# Tuning an antibody against a NIPSNAP domain

The target is a NIPSNAP domain-containing protein from Alphaproteobacteria.

Target sequence: MTLSAISRYRGGAIDEVAPLARTLKGIYLKYGVGYRLSRFQTGPNEGEWLVIVTYADATAYEKAQALLAQDLECQQVFIEIAKFAKRISREMVVDLDL

Starting antibody Fv, numbered sequentially along each chain, with its residues labelled VH or VL throughout: VH: QVQLQESGPGLVKPSETLSLTCTVSGGSISSTEYSWGWIRQPPGKGLEWIGSILSIGHTQYNPSLKSRVTISVDTSKNQFSLKMNSMTAADTAVYYCARRRAMDFNRFDSPLATGFGYWGQGTLVTVSS VL: QSALTQPPSVSGAPGQRVAISCTGSSANIGRYGNVHWYQQLPRTAPKLLIYGSDKRPSGVPDRFSGSQSGTSASLVITGLQPEDEADYFCQSYDSRLKSLVFGTGTKVTVL

This is the structural model for those sequences.
């Protein structure tokens, strides 16, 4: 079953976020991991960032977490993000095969 | 308190393979919290990162050395090792093992990039006939 | 050829202030502003002195401070002590070389 990590972030202008997100997407692709970045347009979270990271299954998730945790540039990207954004939540979801 | 100790031969002949082991005590190499690295320093010169390994066996190498370097981990012995092929006089250096923090995705406010916080004492490797 | 350049030496009298520069480029410090500093006493292993450009590990005196701006970083030692006589190295990640890189090193001499 496909797993996704869903994270909300507060902070950062588009010109700060976009280059880092593009780099991160490329790193995730190197490890076979899906990456999408969206921005809330309405509602109580308006202006926040939504990150969806998708893993093929639980085994892929465990392997990718270890590989990403050691990836030097991935680590640098998250250090830069922390300078202007704060993670509000991170939740794991499982896709129902309907 | 975590301690790291390098071991291996102090003398290697040209074209032979260097083999070094780092033994970890006072902590577990199996932790996913840390990355384990090799760094070298030619006498009187600066530091060069060789590569790093995570306890599950995934490695990253300095691209300039990658073709002749292999780093491995043995969690049952609490050790990680360096092999470097085709040694030359230019590879004469003090070799250090060291530990840095790996990133924790479950803790956004925790994954500060740390440098190498713990180092072995170093071992001199001389490449000479 | 070094991605991070430091002055070969700096000196100061006890109690004085010294500054050590670490000059990088847009591929390293200018891209990811995350610089570490190490102190290496004679014939010993390096010791982490500053991480994340400006943070001190536990046990490092507050007379050591770091900063980063643009493509360069700086380590400042105030209240210079005789035991500060050592080599100092900066370190960052270089995105073009795809490697951790260390500075050329600076010897601090206490007069």
């Amino acid at each position: 079953m496909t797993l996704s990590a869903i994270s909300r972030y507060r902070g950062g202008a588009i010109d700060e976020v976009a280059p880092l997100a593009r780099t991160l997407k490329g790193i995730y692709l190197k490890y076979g991991v899906g990456y999408r970045l969206s921005r809330f347009q309405t509602g109580p979270n308006e202006g926040e960032w939504l990150v969806i990271v998708t893993y093929a299954d639980a085994t892929a998730y465990e392997k990718a977490q270890a590989l990403l945790a050691q990836d030097l540039e991935c680590q640098q990207v998250f250090i830069e993000i922390a300078k202007f954004a704060k993670r509000i939540s991170r939740e794991m979801v499982v896709d129902l095969d309907l | 308190q975590v301690q790291l100790q390098e071991s291996g031969p102090g003398l290697v002949k040209p074209s032979e393979t260097l083999s070094l082991t780092c033994t970890v005590s006072g902590g577990s190499i199996s932790s996913t919290e840390y990355s384990w690295g090799w760094i070298r320093q030619p006498p009187g010169k600066g530091l060069e990162w060789i590569g790093s390994i995570l306890s599950i066996g995934h490695t990253q190498y300095n691209p300039s050395l990658k073709s002749r370097v292999t780093i491995s981990v043995d969690t049952s012995k609490n050790q990680f090792s360096l092999k470097m092929n085709s040694m030359t006089a230019a590879d004469t250096a003090v070799y250090y093992c060291a530990r840095r923090r790996a990133m924790d995705f479950n803790r956004f406010d925790s994954p500060l990039a740390t440098g190498f916080g713990y180092w072995g004492q170093g071992t001199l490797v001389t490449v000479s006939s | 050829q070094s991605a991070l350049t430091q002055p070969p030496s700096v000196s100061g009298a006890p109690g004085q202030r010294v500054a050590i520069s670490c000059t990088g480029s847009s591929a390293n410090i200018g891209r990811y502003g995350n610089v570490h500093w190490y102190q290496q006493l004679p014939r010993t292993a390096p010791k982490l002195l500053i991480y994340g450009s400006d943070k001190r590990p536990s046990g490092v005196p507050d007379r050591f401070s770091g900063s980063q701006s643009g493509t360069s970083a700086s380590l400042v030692i105030t209240g210079l002590q005789p035991e500060d006589e050592a080599d100092y190295f900066c370190q960052s990640y270089d995105s073009r070389l795809k490697s951790l890189v260390f500075g050329t090193g600076t010897k601090v001499t206490v007069l």

Every structure and binding outcome here comes from computer prediction, and none is measured.

Design 1. With aspartate in place of VH Asn106, in CDR-H3, predicted binding is weaker than for the starting antibody. The asparagine hydrogen-bonds to the target's Arg90, while the aspartate forms a salt bridge with it and adds hydrogen bonds to Tyr61 and Gln65. That looks like good chemistry, so the contacts do not explain the drop. The starting antibody remains the running best.

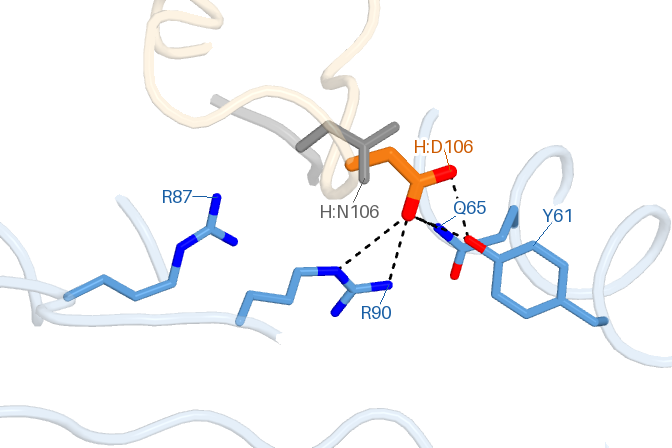
Aspartate in place of VH Asn106 near Tyr61, Gln65, Arg87 and Arg90, with the old side chain gray, the new one orange and target residues blue. Each close-up shows one of several predicted models, with close polar atoms joined by dashes; some don't hold up in repeat predictions, and the text doesn't count them.

Design 2. Glutamate in place of VH Gln60, in CDR-H2, is predicted to boost binding. The glutamine rests against the target's Leu72 and hydrogen-bonds to its backbone. The glutamate lies against Gln70 instead, and VH Met103 picks up a contact with Cys74. Nearby Asp71 should repel the new negative charge, so the gain may come from a small resettling of the interface. This becomes the running best.

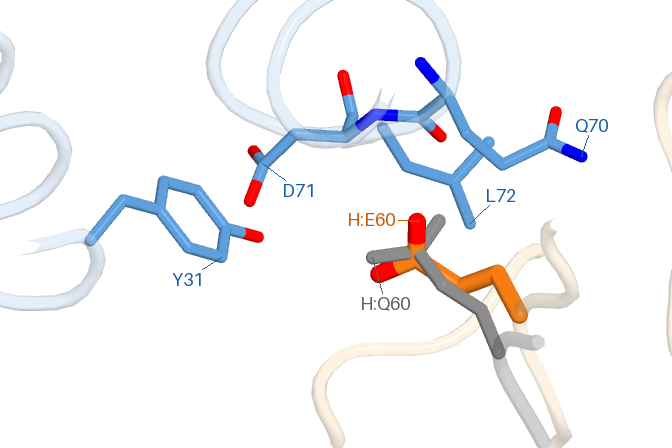
Glutamate in place of VH Gln60, with target Tyr31, Gln70, Asp71 and Leu72.

Design 3. Methionine replaces VL Asn34, in CDR-L1, and the design ranks far lower. The asparagine hydrogen-bonds to Gln76 and touches Ile79 on a target helix. Methionine is longer and lacks the amide that makes this bond, which may be the trouble, but the model finds no reliable placement for the antibody to check that against. Asparagine stays.

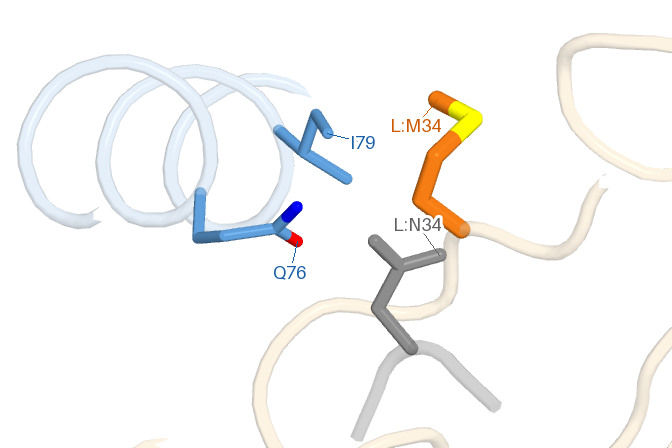
Methionine in place of VL Asn34, with target Gln76 and Ile79.

Design 4. Tryptophan in place of VH Leu54, together with asparagine in place of VH Arg107, leaves computed binding about level. The big CDR-H2 ring meets the target's Gln70, just as the leucine does. In CDR-H3, the backbone hydrogen bond from VH Arg107 to Arg87 disappears, while VH Glu60 trades its Gln70 contact for a hydrogen bond to the Leu72 backbone. The substitutions may be neutral or may cancel out, and neither is kept.

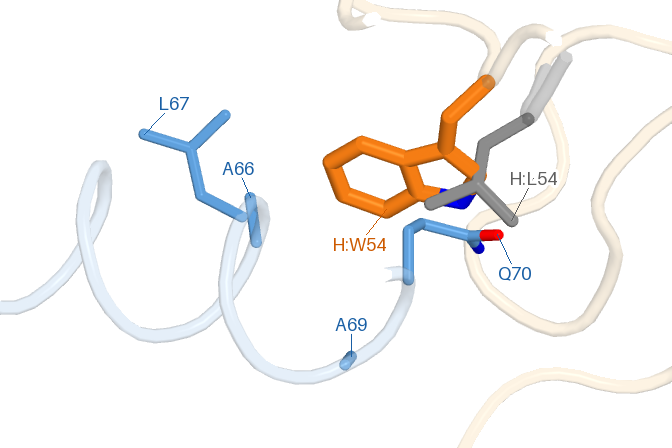
Tryptophan in place of VH Leu54, with target Ala66, Leu67, Ala69 and Gln70.

Design 5. With tyrosine in place of VH Glu60, computed binding goes down sharply. The glutamate sits against the target's Gln70 and close to Asp71. Tyrosine removes that pairing of like charges, yet the complex can no longer be modelled with confidence. Perhaps an aromatic ring is too bulky for a spot that accepts glutamine and glutamate. Design 2 remains the running best.

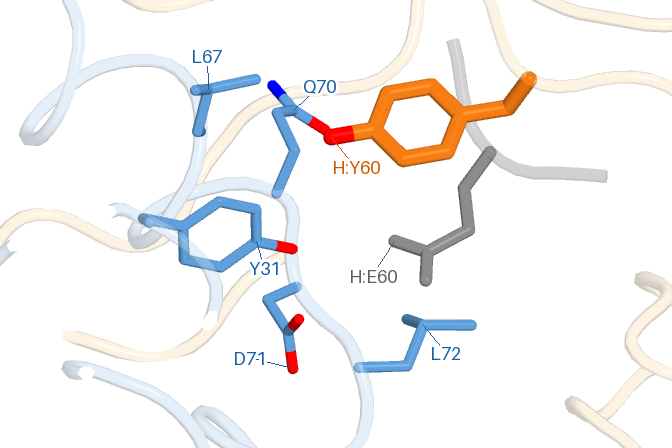
Tyrosine in place of VH Glu60, with target Tyr31, Leu67, Gln70, Asp71 and Leu72.

Design 6. Tyrosine replaces VH Leu112, histidine replaces VL Tyr32 and asparagine replaces VL Tyr93, and predicted binding is much weaker. The CDR-H3 leucine only grazes the target's Gln75 and Ile79. The two original tyrosines, however, cover a stretch of helix: VL Tyr32 hydrogen-bonds to Glu73 and lies along Gln76 and Val77, while VL Tyr93 covers Leu72, Glu73 and Gln76. Shrinking both plausibly removes too much surface, though no trustworthy structure emerges and the blame cannot be divided. All three are discarded.

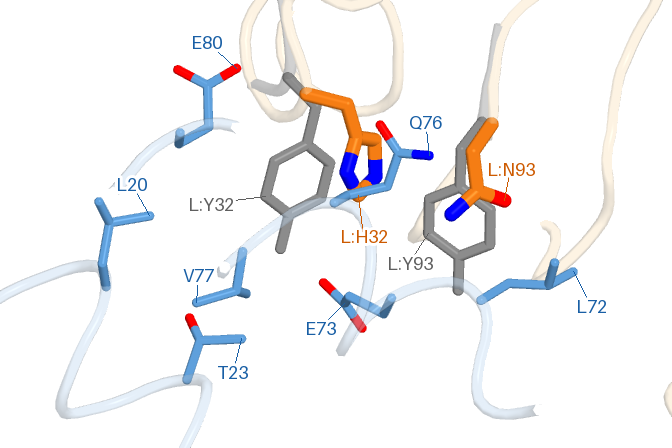
Histidine in place of VL Tyr32 and asparagine in place of VL Tyr93, laid onto the earlier design's pose, with target Leu20, Thr23, Leu72, Glu73, Gln76, Val77 and Glu80.

Design 7. Isoleucine in place of VH Leu54, aspartate in place of VH Asn106 and leucine in place of VH Phe108 together make predicted binding stronger. The isoleucine keeps the contact with the target's Gln70 and also reaches Ala66, a good partner for a nonpolar side chain. The asparagine has only a faint hold in the running best, whereas the aspartate hydrogen-bonds to Tyr61 and pairs with the positive charge of Arg90. The new leucine lies on the strand residues Arg87 and Ser89, as the phenylalanine does.

No one substitution can claim the gain, especially since the aspartate alone ranks lower in design 1. All three enter the running best.

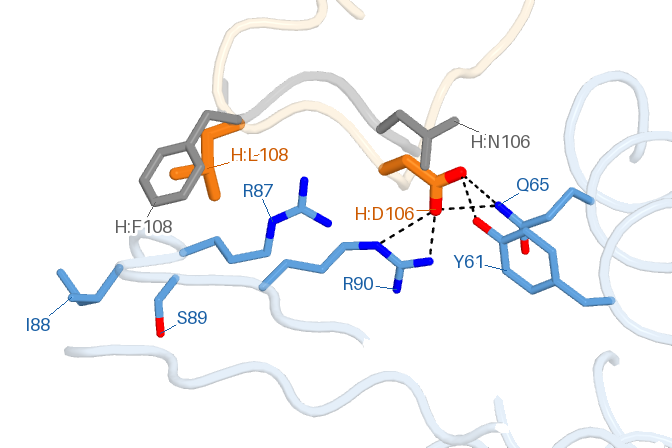
Leucine in place of VH Phe108 and aspartate in place of VH Asn106, with target Tyr61, Gln65, Arg87, Ile88, Ser89 and Arg90.

Design 8. Tyrosine in place of VL Arg31, methionine in place of VL Asn34 and asparagine in place of VL Ser95 are predicted to diminish binding greatly. The arginine forms a salt bridge with the target's Glu73 and a hydrogen bond to Thr23; the uncharged tyrosine touches and hydrogen-bonds to Glu73 but loses Thr23. Methionine keeps Ile79 but gives up the bond to Gln76, and VL position 95 slips from a marginal Glu73 contact to nothing steady. VH Trp49 also leaves Leu72, and VH Ala113 leaves Ile79. Design 3 makes the methionine a likely contributor, and none of the three is kept.

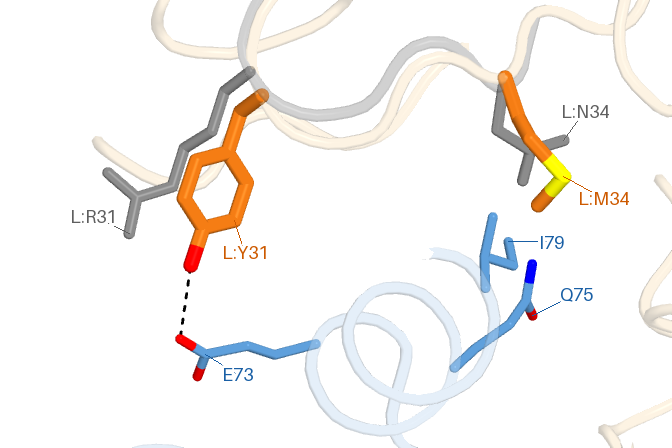
Tyrosine in place of VL Arg31 and methionine in place of VL Asn34, with the old binder laid onto the new pose beside target Glu73, Gln75 and Ile79.

Design 9. Alanine replaces VH Arg100, threonine replaces VL Asn34 and phenylalanine replaces VL Tyr93, and computed binding goes down. Threonine preserves the hydrogen bond to the target's Gln76 and the contact with Ile79, and phenylalanine still covers Leu72, Glu73 and Gln76. Alanine cannot supply the arginine's hydrogen bond from CDR-H3 to Gln75, and the VL Gly33 backbone loses its bond to Lys83. The missing arginine is the natural suspect, though this design does not isolate it. The running best is still design 7.

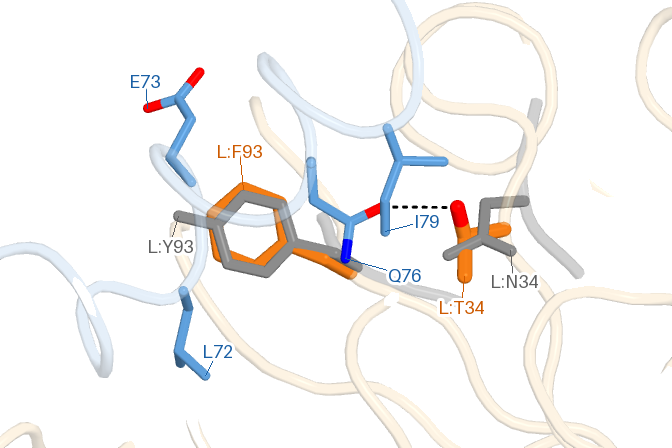
Phenylalanine in place of VL Tyr93 and threonine in place of VL Asn34, with target Leu72, Glu73, Gln76 and Ile79.

Design 10. With valine in place of VH Ser35 and phenylalanine in place of VH Thr114, computed binding goes up by a wide margin. Neither original residue touches the target consistently. The valine, in CDR-H1, now presses against Gln70, while the phenylalanine, in CDR-H3, just brushes Gln75. VH His58 and VH Glu60 both gain hydrogen bonds to Gln70, and the histidine also nestles against it. The added nonpolar bulk may help the loops close around this glutamine, though the two effects cannot be separated. Both substitutions join the running best.

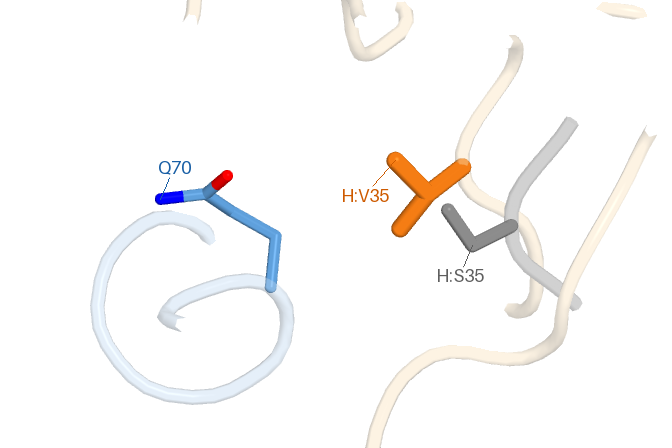
Valine in place of VH Ser35, with target Gln70.

Design 11. Tyrosine in place of VH Glu60, now in the new running best, ranks far lower. The glutamate's hydrogen bond to the target's Gln70 is gone, and the ring only skims Gln70 and Leu72. VH His58 loses its grip on Gln70 too. Together with design 5, this suggests that the ring fits badly and disturbs its neighbour. Glutamate stays.

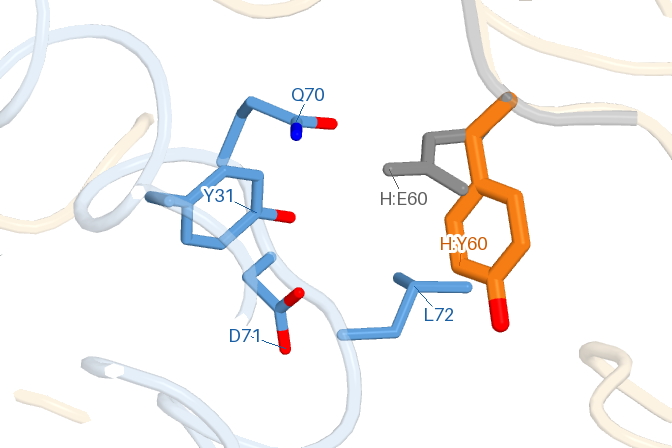
Tyrosine in place of VH Glu60, with target Tyr31, Gln70, Asp71 and Leu72.

Design 12. Glutamate in place of VH Asp106 makes little difference to predicted binding. The longer acid exchanges the salt bridge with the target's Arg90 for a hydrogen bond to Tyr61. The VH Phe105 backbone also loses its bond to Arg90, while VH Glu60 gains packing against Gln70. The salt bridge therefore seems replaceable, though the running best keeps its aspartate.

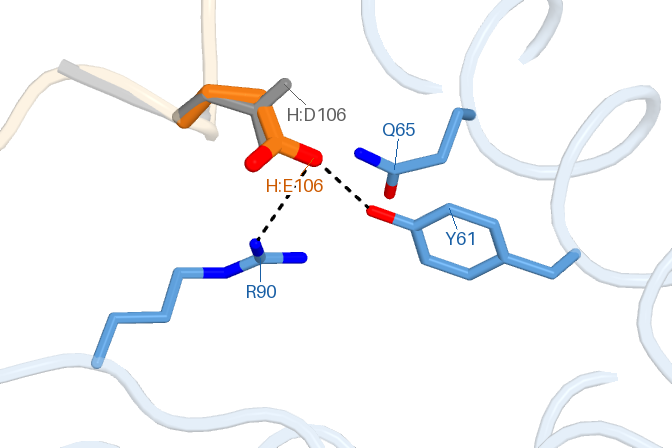
Glutamate in place of VH Asp106, with target Tyr61, Gln65 and Arg90.

Design 13. Lysine in place of VH His58, in CDR-H2, is predicted to diminish binding. Histidine lies against the target's Leu67 and Gln70 and hydrogen-bonds to the latter; lysine retains only Leu67. VH Glu60 still touches Gln70 but loses its hydrogen bond. A compact polar ring appears to support this network better than a flexible, charged chain, and histidine stays.

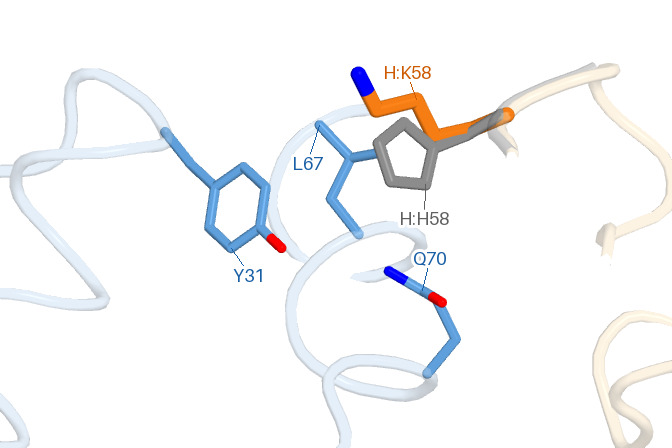
Lysine in place of VH His58, with target Tyr31, Leu67 and Gln70.

Design 14. When tyrosine replaces VH Arg100, predicted binding is weaker. In the running best, the arginine hydrogen-bonds to the backbone of the target's Gln70 and leans on Leu72. Tyrosine bonds to Gln75 instead. The backbones of VH Ser52 and VH His58 gain bonds to Gln70, but VH Glu60 loses its own, VH His58 loses its packing there, and the backbone link from VH Met103 to Ala69 breaks. Arginine's reach and hydrogen-bond donors probably suit this spot better, which also fits design 9, and it is retained.

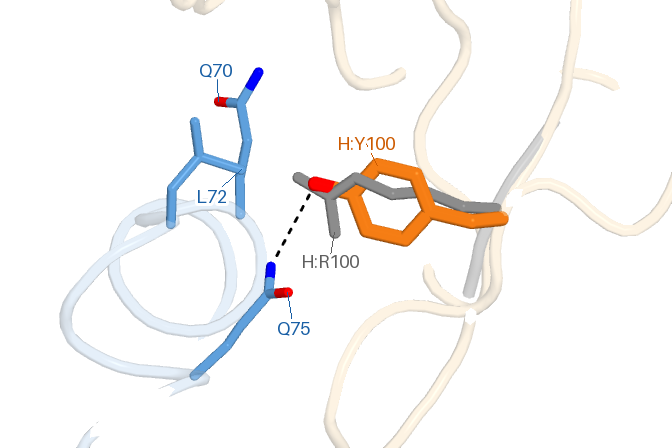
Tyrosine in place of VH Arg100, with target Gln70, Leu72 and Gln75.

Design 15. With phenylalanine back in place of VH Leu108, computed binding is essentially unchanged. Leucine spans Arg87, Ile88 and Ser89 on the target's strand, while the ring touches only Arg87. Either hydrophobic side chain seems adequate, hinting that this position contributes little to the gain in design 7. Leucine stays.

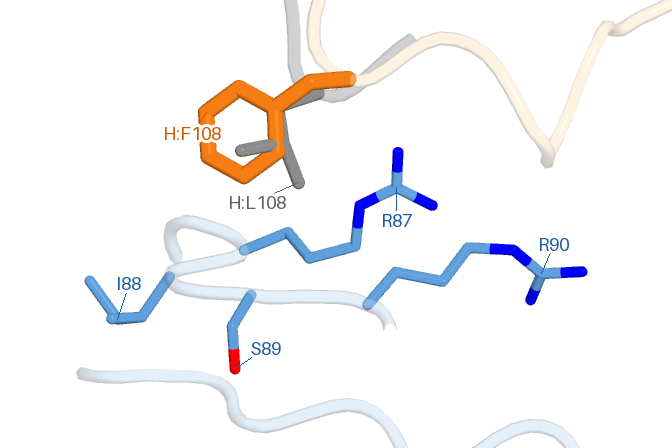
Phenylalanine in place of VH Leu108, with target Arg87, Ile88, Ser89 and Arg90.

The overall best is design 10, with a confidently modelled interface and far stronger predicted binding than the start. It carries VH Val35, Ile54, Glu60, Asp106, Leu108 and Phe114, with VL unchanged.

Final sequence: VH: QVQLQESGPGLVKPSETLSLTCTVSGGSISSTEYVWGWIRQPPGKGLEWIGSIISIGHTEYNPSLKSRVTISVDTSKNQFSLKMNSMTAADTAVYYCARRRAMDFDRLDSPLAFGFGYWGQGTLVTVSS VL: QSALTQPPSVSGAPGQRVAISCTGSSANIGRYGNVHWYQQLPRTAPKLLIYGSDKRPSGVPDRFSGSQSGTSASLVITGLQPEDEADYFCQSYDSRLKSLVFGTGTKVTVL

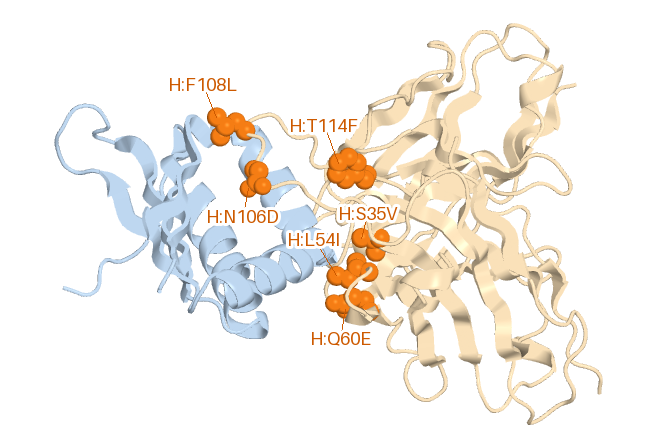
The whole final complex, with the target pale blue, the binder pale orange and side chains that differ from the start as orange spheres.

So what does this target want? The predictions favor a snug fit around its Gln70, with compact nonpolar residues at VH 35 and 54, histidine at VH 58, glutamate at VH 60 and arginine at VH 100. The valine at VH 35 shares its credit with phenylalanine at VH 114. Nearby, VH Met103 and Phe105 cover the target's Ala69 and Phe78, and VH Trp49 and VL Leu100 meet Leu72, though none of these is varied here.

Along the helix from Leu72 to Ile79, the predictions favor keeping the positive VL Arg31 opposite Glu73, aromatic rings at VL 32 and 93, and a small polar partner for Gln76 at VL 34, with most of that evidence coming from combined substitutions. The target's strand is more forgiving, accepting either acid at VH 106 and leucine or phenylalanine at VH 108. The clearest choices to avoid are tyrosine at VH 60 and methionine at VL 34, followed by lysine at VH 58 and tyrosine at VH 100.